A histidine in a loop of the target, a CheY-like receiver domain-containing protein from Belliella, lay between a helix and a strand at the site addressed by this antibody Fv. The structures and all gains, losses and neutral effects described here were computational estimates, not measurements. Residues are numbered sequentially along each chain.

Target: MNFEILIIDDDTSVLYYHEMMVIESGLSLHPKCFNNPTIALEYLNSNQDKSTEFLIFLDLNMPKMSGWEFLERLRKLDLDIFYKVVIVTSSLSQNDKIKSQNYSEIEGFWEKPLTVENCLSFLEKL

Starting Fv: VH: EVQLQESGAELMKPGASVKISCKATGYDFTFNLIEWIKQRPGHSLEWIGEILLRRGLTYYNEKVKGKVTFTADASSNTAYMQLSSLTSEDSAVYYCARRLSGEFYWGQGTTLTVSS VL: DIELTQSPATLSVTPGDSVSLSCRASQSIFEFLHWYQQKSHESPRLLIKYASILDSGIPSRFSGSGSGTDFTLSINSVETEDFGVYFCQQTASAPYTFGGGTKLDIK

Folding the sequences together gives this model.
Amino acid sequence: MNFEILIIDDDTSVLYYHEMMVIESGLSLHPKCFNNPTIALEYLNSNQDKSTEFLIFLDLNMPKMSGWEFLERLRKLDLDIFYKVVIVTSSLSQNDKIKSQNYSEIEGFWEKPLTVENCLSFLEKL
Amino acid sequence: EVQLQESGAELMKPGASVKISCKATGYDFTFNLIEWIKQRPGHSLEWIGEILLRRGLTYYNEKVKGKVTFTADASSNTAYMQLSSLTSEDSAVYYCARRLSGEFYWGQGTTLTVSS
Amino acid sequence: DIELTQSPATLSVTPGDSVSLSCRASQSIFEFLHWYQQKSHESPRLLIKYASILDSGIPSRFSGSGSGTDFTLSINSVETEDFGVYFCQQTASAPYTFGGGTKLDIK
């Protein structure tokens, strides 16, 4: 079983910071960072492999494609992959939290920034 | 400012082993993933692998399996690369680099010469 | 392993010229392509990350473009300090791999 970590956020500074937290926690040495969610979808589509489970740290508030649009497009593609999503967002809106309950693939809903402690606590759930 | 200081040039005989060090100095850095890269004249640069200093987690290029061993001393912020059973093919400049996102920030390099 | 092919192998130019350097991947690497400069007897220096993002402190005469398999490093109005070797690196898949380099020489 291979695990692959994706980090999706339009803010490059946030991407860098979150990557550091994932690596420092030991969750992955090779997380993939995408500041363009369209490219992240293309990556997933090109890397359909049932021996790999994807864990996606996903921002909601992205200008060209929101995190919600990303999730809907990913569902429509119906890829032959196993994946889980953790929402990492700048604001813990109650409306967004309620909306997240409609997505069984969402394993967490956290406020930015992602921390080493967040990553370690996620590992403990496995 | 974080700097990588590699150990000095080495002249070795075939069959020997050598250990090259890479020390992070300056401010405590928030990121301590160390990459190792080989540069031979007339050849493409070759990524050897990496070590996460504070946890000792490693990943090796499969082409160097059995040749290379990474270790780390977190208390001194130093990564080590040991090369065994040296041959003339191991003569190269060996860089350590820290990887932040996907990009590398390189040390000064260590020249290894393997000569009979 | 993902192979990166750089062209041309050597460019000879006069300061003030504009140049473009090519890096082609054997399969899609999306945007996971970085450009480095290496001057004689020096370690590599990062110029461009993720195909198009200038690293901090890099002059704006440098730019990068491309995605997928075809990537370009452009230098607008080459300066004397720009001469050296340029190479690309992919981080889409381990093992990470490098192109063979393009040498930028003064004419």

Each mutant was built on, and compared with, the best design up to that point (the incumbent).

## Mutant 1

VH S101H altered a CDR-H3 serine that packed against target Y16 and hydrogen-bonded to E19. Its predicted effect was to improve binding, and it became the incumbent. The histidine kept both interactions and also reached target M20, although VL F32 lost contact with target K32. The ring probably suited this helix by adding packing surface while remaining able to hydrogen-bond.

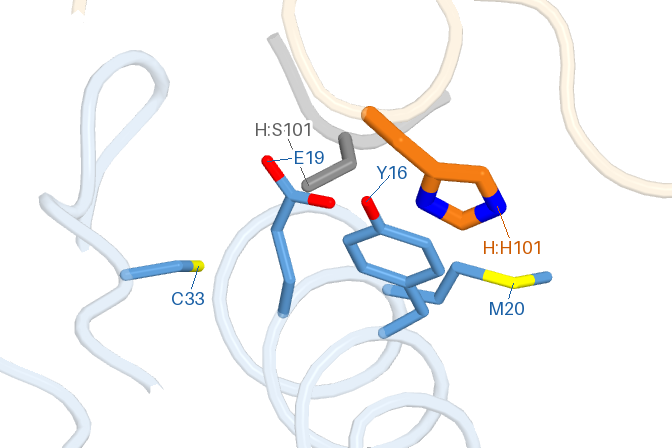
VH S101H beside target Y16, E19, M20 and C33, with the old side chain gray, the new one orange and target residues blue. Only one of the repeated predictions is pictured each time, with dashes for its possible hydrogen bonds; the description keeps to bonds found in a majority of the models.

## Mutant 2

VH T58D replaced a CDR-H2 threonine that only grazed target L29. The computed outcome was flat for binding, and the incumbent stayed. The aspartate was equally peripheral, which may explain why its charge mattered little, even though neighbouring VH L57 gained contact with L29.

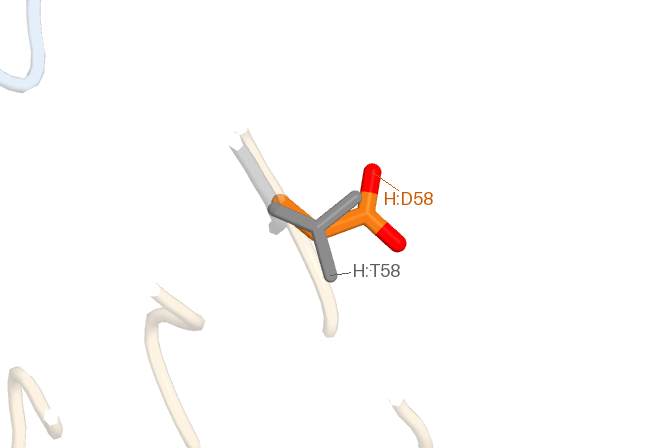
VH T58D, with no target residue near enough to be drawn.

## Mutant 3

VH F31Y was combined with VL A94V. In CDR-H1, F31 had rested on target M20 and I23; in CDR-L3, A94 had scarcely reached target H30. The pair made predicted binding stronger and was carried forward. The tyrosine preserved the helix contacts, while the valine packed against H30. VH T30 also met target M20, VL F32 regained target K32, and the VL T91 backbone hydrogen-bonded to K32. Closer packing may have helped, but neither replacement could be credited alone.

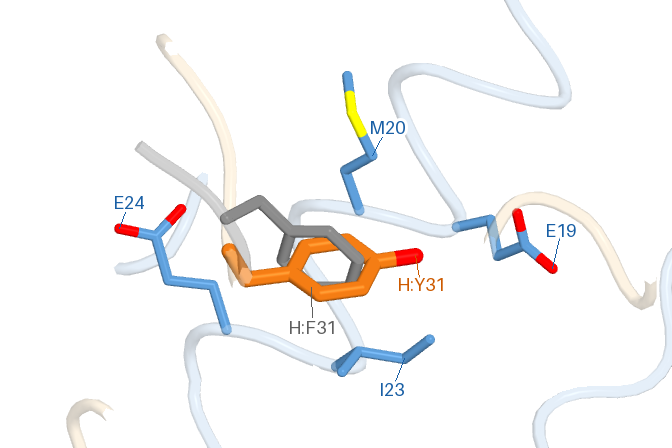
VH F31Y with target E19, M20, I23 and E24.

## Mutant 4

VH E50N/H101F changed two polar residues. E50, in CDR-H2, had packed on target L29 and H30 and hydrogen-bonded to H30, while H101 had engaged target Y16, E19 and M20. The modelled effect was to reduce binding, so neither was kept. The shorter asparagine retained the hydrogen bond but not the packing, and the phenylalanine, whose ring cannot donate a hydrogen bond, touched only Y16. VH Y31 gained target E24, but the VL T91 bond disappeared. Either replacement could have been responsible.

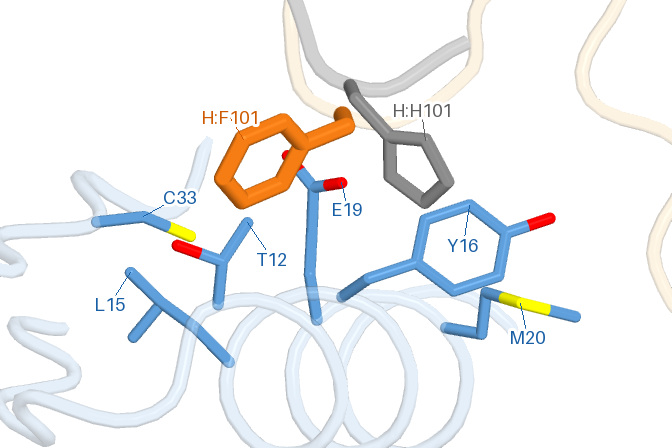
VH H101F with target T12, L15, Y16, E19, M20 and C33.

## Mutant 5

VH Y31F/H101S restored two starting residues, removing the tyrosine on target M20 and I23 and the histidine on Y16, E19 and M20. Against the incumbent, the computed outcome was negative, and the mutant was dropped. The phenylalanine kept its predecessor's contacts and added target E24, and VH L100 met target Y16. However, the serine fell short of M20, and the VL T91 bond was lost. This agreed with the earlier preference for histidine, without isolating it.

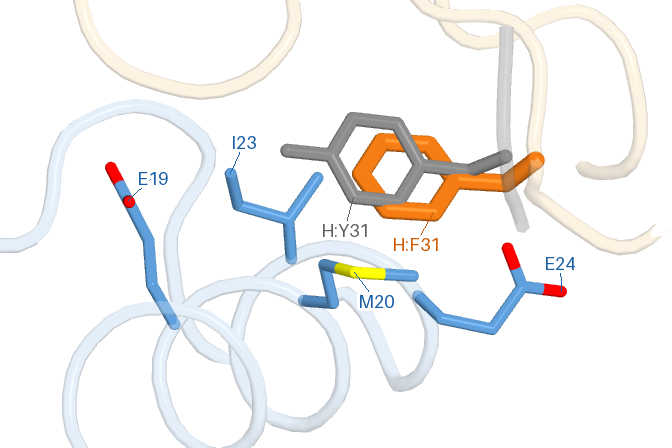
VH Y31F with target E19, M20, I23 and E24.

## Mutant 6

VH R99G was paired with VL A92D. The CDR-H3 arginine had hydrogen-bonded to the backbone of target L29, and the CDR-L3 alanine had used its own backbone to bond to target K32. The pair made predicted binding much weaker and was discarded. The aspartate kept the backbone bond and added a salt bridge to K32, but the glycine made no stable contact. Interactions along the target helix shifted, with VH L100 gaining packing while VH T30, Y31 and H101 each lost some. Removing the arginine may have unsettled CDR-H3, although a cost from the aspartate could not be excluded.

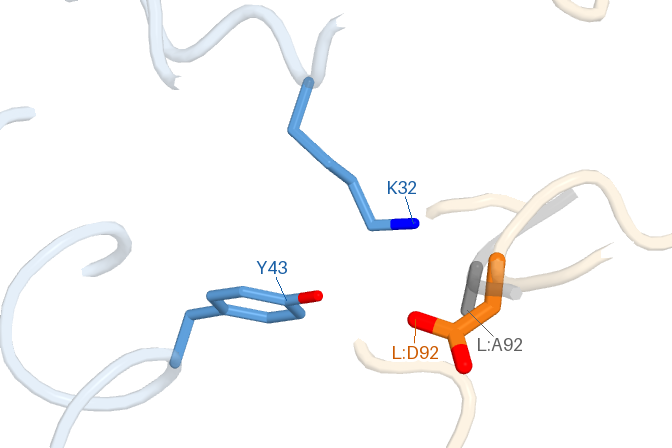
VL A92D with target K32 and Y43.

## Mutant 7

VH T30Y and VL F32N replaced a CDR-H1 threonine touching target M20 and a CDR-L1 phenylalanine lying on target K32 and F34. They were predicted to do essentially nothing to binding, and the incumbent stood. The tyrosine only brushed M20, and the asparagine had no lasting contact. VH L33, R55 and H101 also lost packing, while VH Y31 gained a hydrogen bond to target E19. The contacts did not readily explain so little change.

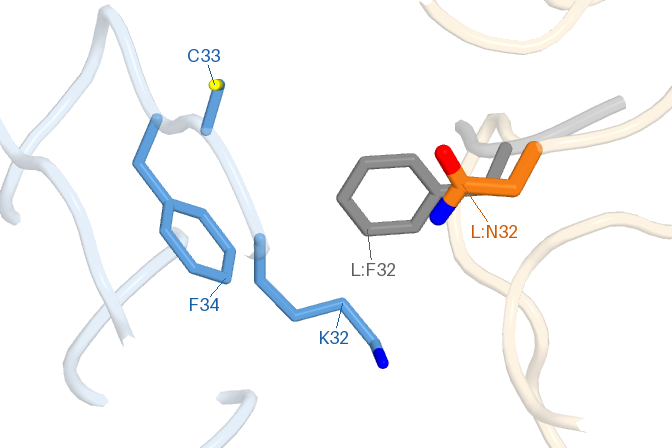
VL F32N with target K32, C33 and F34.

## Mutant 8

VH L33F was combined with VL F32L/A92F/Y96L. Previously, VH L33 had packed on target I23, VL F32 and A92 had engaged the strand bearing target K32, and VL Y96 had grazed target H30. The computed outcome was strongly negative, and nothing was retained. The Fv adopted a different pose, with VH F33 on target M20 and I23, VL L32 on Y17, VL F92 on S13, V14 and Y17, and VL L96 on Y16. The added bulk at VH 33 or VL 92 may not have fitted the original arrangement.

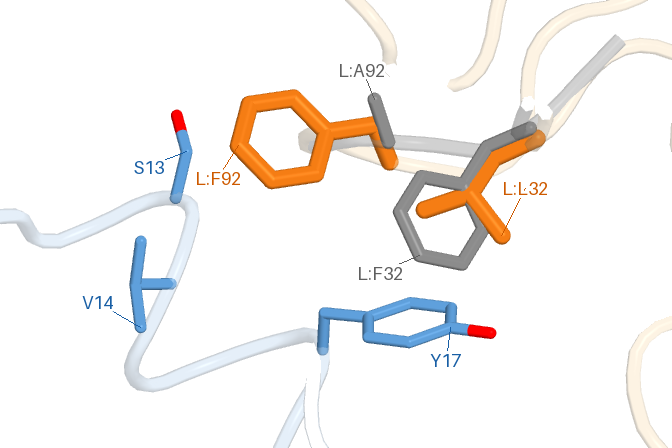
VL A92F/F32L with target S13, V14 and Y17, the old binder being overlaid on the new pose.

## Mutant 9

VH L33F/L57K replaced the CDR-H1 leucine on target I23 and the CDR-H2 leucine on target G26. This made predicted binding much weaker, and the incumbent remained. No reliable pose emerged, so new contacts could not be assigned. Both mutants carrying VH F33 fared badly, hinting at limited room beside I23, but the lysine might also have been unwelcome near the nonpolar G26 and L29.

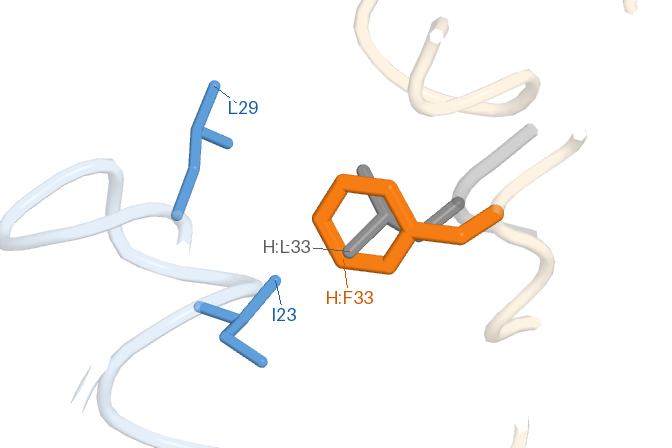
VH L33F with target I23 and L29.

## Mutant 10

VH R55N/H101W was joined with VL F30G/S93G. VH R55 had packed on target S25 and bonded to its backbone, and VH H101 had engaged target Y16, E19 and M20. VL F30 had covered target I39, E42 and Y43, while VL S93 had skimmed K32. The predicted effect was a large reduction in binding, and the mutant was set aside. The asparagine merely grazed target E24, and the tryptophan packed on Y16 and E19 without the hydrogen bond. VL G30 lost the helix, VL G93 stayed marginal, and the VL T91 bond vanished. These losses probably accumulated, outweighing a new contact between VH L57 and target L29.

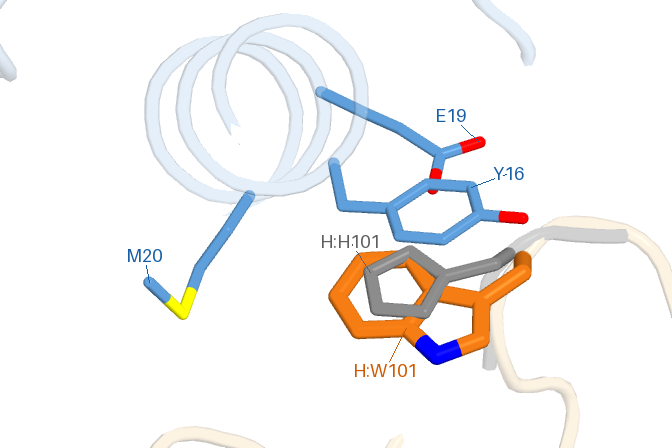
VH H101W with target Y16, E19 and M20.

## Mutant 11

VL F30L changed only the CDR-L1 phenylalanine over target I39, E42 and Y43. The computed outcome was neutral, leaving the incumbent in place. The leucine held E42 and Y43 but not I39, and VH H101 lost target M20. A medium-sized hydrophobic side chain apparently sufficed here, and the M20 contact alone seemed unlikely to explain the value of VH H101.

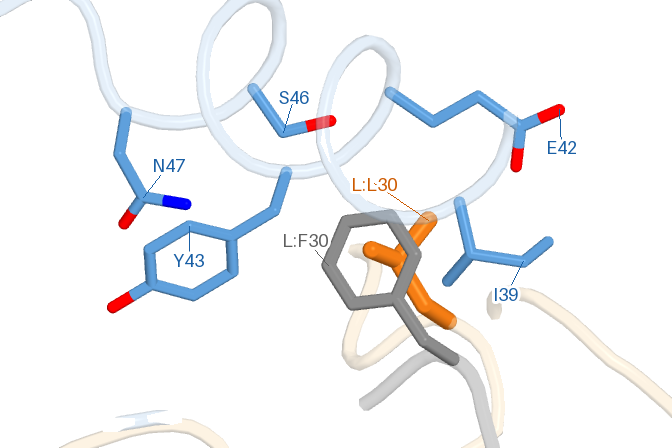
VL F30L with target I39, E42, Y43, S46 and N47.

## Mutant 12

VH H101W and VL Y96L replaced the histidine on target Y16, E19 and M20 and the CDR-L3 tyrosine at the fringe of target H30. They made predicted binding weaker and were not adopted. The tryptophan packed on target T12 and Y16 and bonded to E19 through its backbone, while the leucine made no persistent contact. VH L100 gained Y16, and the VL T91 bond was again lost. The larger ring may have fitted poorly, though VL Y96L could have contributed.

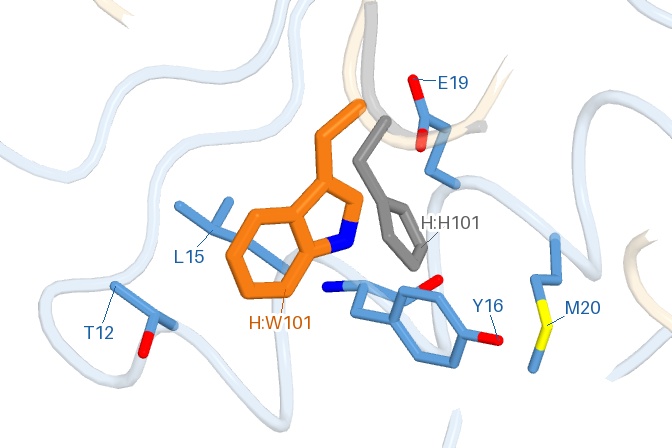
VH H101W with target T12, L15, Y16, E19 and M20.

## Mutant 13

VH R54N was paired with VL A92V. The CDR-H2 arginine had made no consistent contact, and the alanine had offered only its backbone bond to target K32. The modelled effect was to improve binding, giving a new incumbent. The asparagine hydrogen-bonded to the backbone of target E24, near the helix end, where carbonyl groups are often exposed. The valine kept the K32 bond and added packing on target Y43. Either gain, or both, could have accounted for the result.

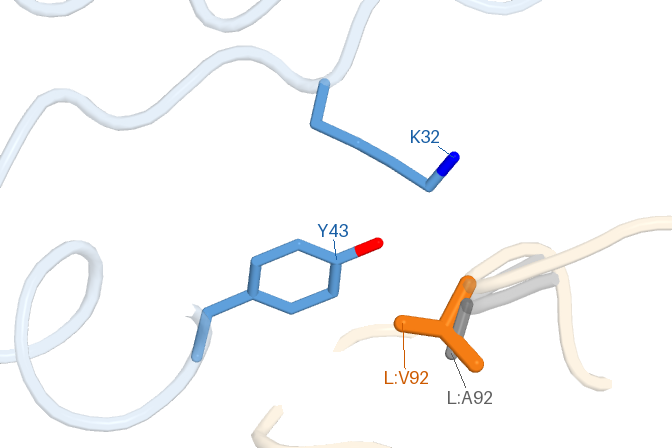
VL A92V with target K32 and Y43.

## Mutant 14

VL A51V enlarged a CDR-L2 residue with no stable target contact. The computed outcome was flat, and the alanine was retained. The valine did not engage the target either, presumably because the position lay outside the interface.

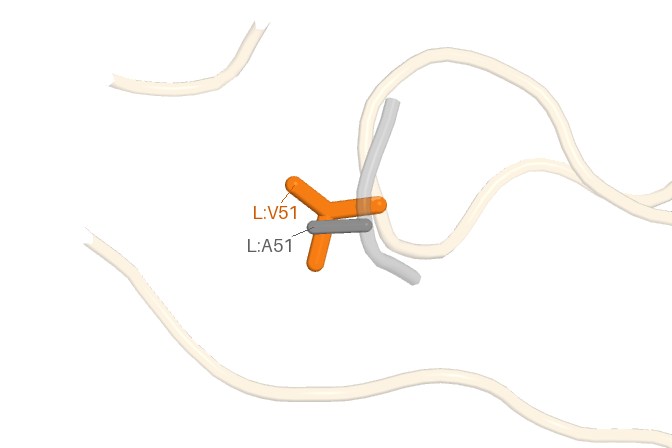
VL A51V, with no target residue within drawing range.

## Mutant 15

VH L57I/E103A was combined with VL I29V/D55E. Of these positions, only VH L57, on target G26, had made a steady contact. The set made predicted binding stronger and was accepted. The isoleucine packed on both G26 and L29, and VH L33 also reached L29; the other new residues remained out of contact. Better enclosure of L29 was plausible, but VH L57 had reached it in mutant 2 without benefit, so indirect effects of the other replacements may have mattered.

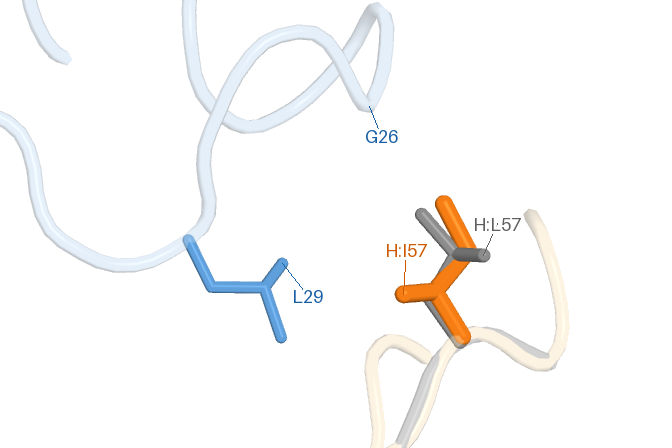
VH L57I with target G26 and L29.

## Final design and site preferences

Mutant 15 was the best design overall, with a confidently modelled interface and far better predicted binding than the start. It carried VH F31Y/R54N/L57I/S101H/E103A and VL I29V/D55E/A92V/A94V.

Final Fv: VH: EVQLQESGAELMKPGASVKISCKATGYDFTYNLIEWIKQRPGHSLEWIGEILLNRGITYYNEKVKGKVTFTADASSNTAYMQLSSLTSEDSAVYYCARRLHGAFYWGQGTTLTVSS VL: DIELTQSPATLSVTPGDSVSLSCRASQSVFEFLHWYQQKSHESPRLLIKYASILESGIPSRFSGSGSGTDFTLSINSVETEDFGVYFCQQTVSVPYTFGGGTKLDIK

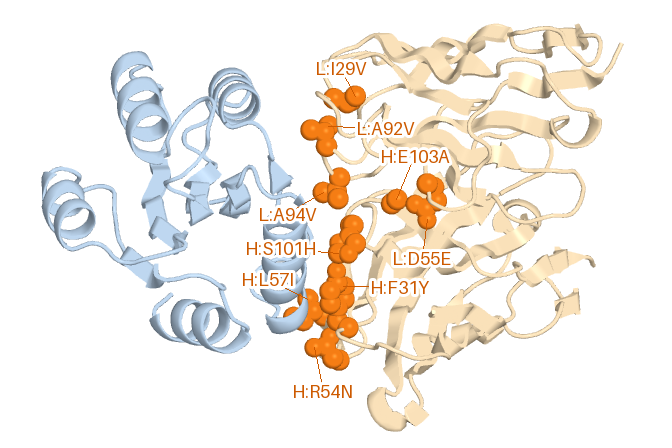
The final complex, with the target pale blue, the binder pale orange and side chains differing from the start shown as orange spheres.

The predictions favored hydrophobic packing bordered by hydrogen bonds. Along the target helix from Y16 to E24, they favored histidine at VH 101, able both to pack and to bond to E19, and an aromatic residue at VH 31. Aliphatic side chains at VH 33, 52 and 57 covered target I23 and L29. VH N54, R55 and R99 bonded to the target backbone at E24, S25 and L29, while VH E50 bonded to target H30, flanked by VH Y59 and VL V94. Near target Y43, the best design used valine at VL 92, and VL 30 accepted phenylalanine or leucine.

The predictions disfavored mutants with phenylalanine at VH 33, lysine at VH 57, phenylalanine or tryptophan at VH 101, aspartate or phenylalanine at VL 92, or glycine at VH 99 or VL 30. Each was tested only alongside other replacements, so these remained cautions about combinations, with individual effects unresolved.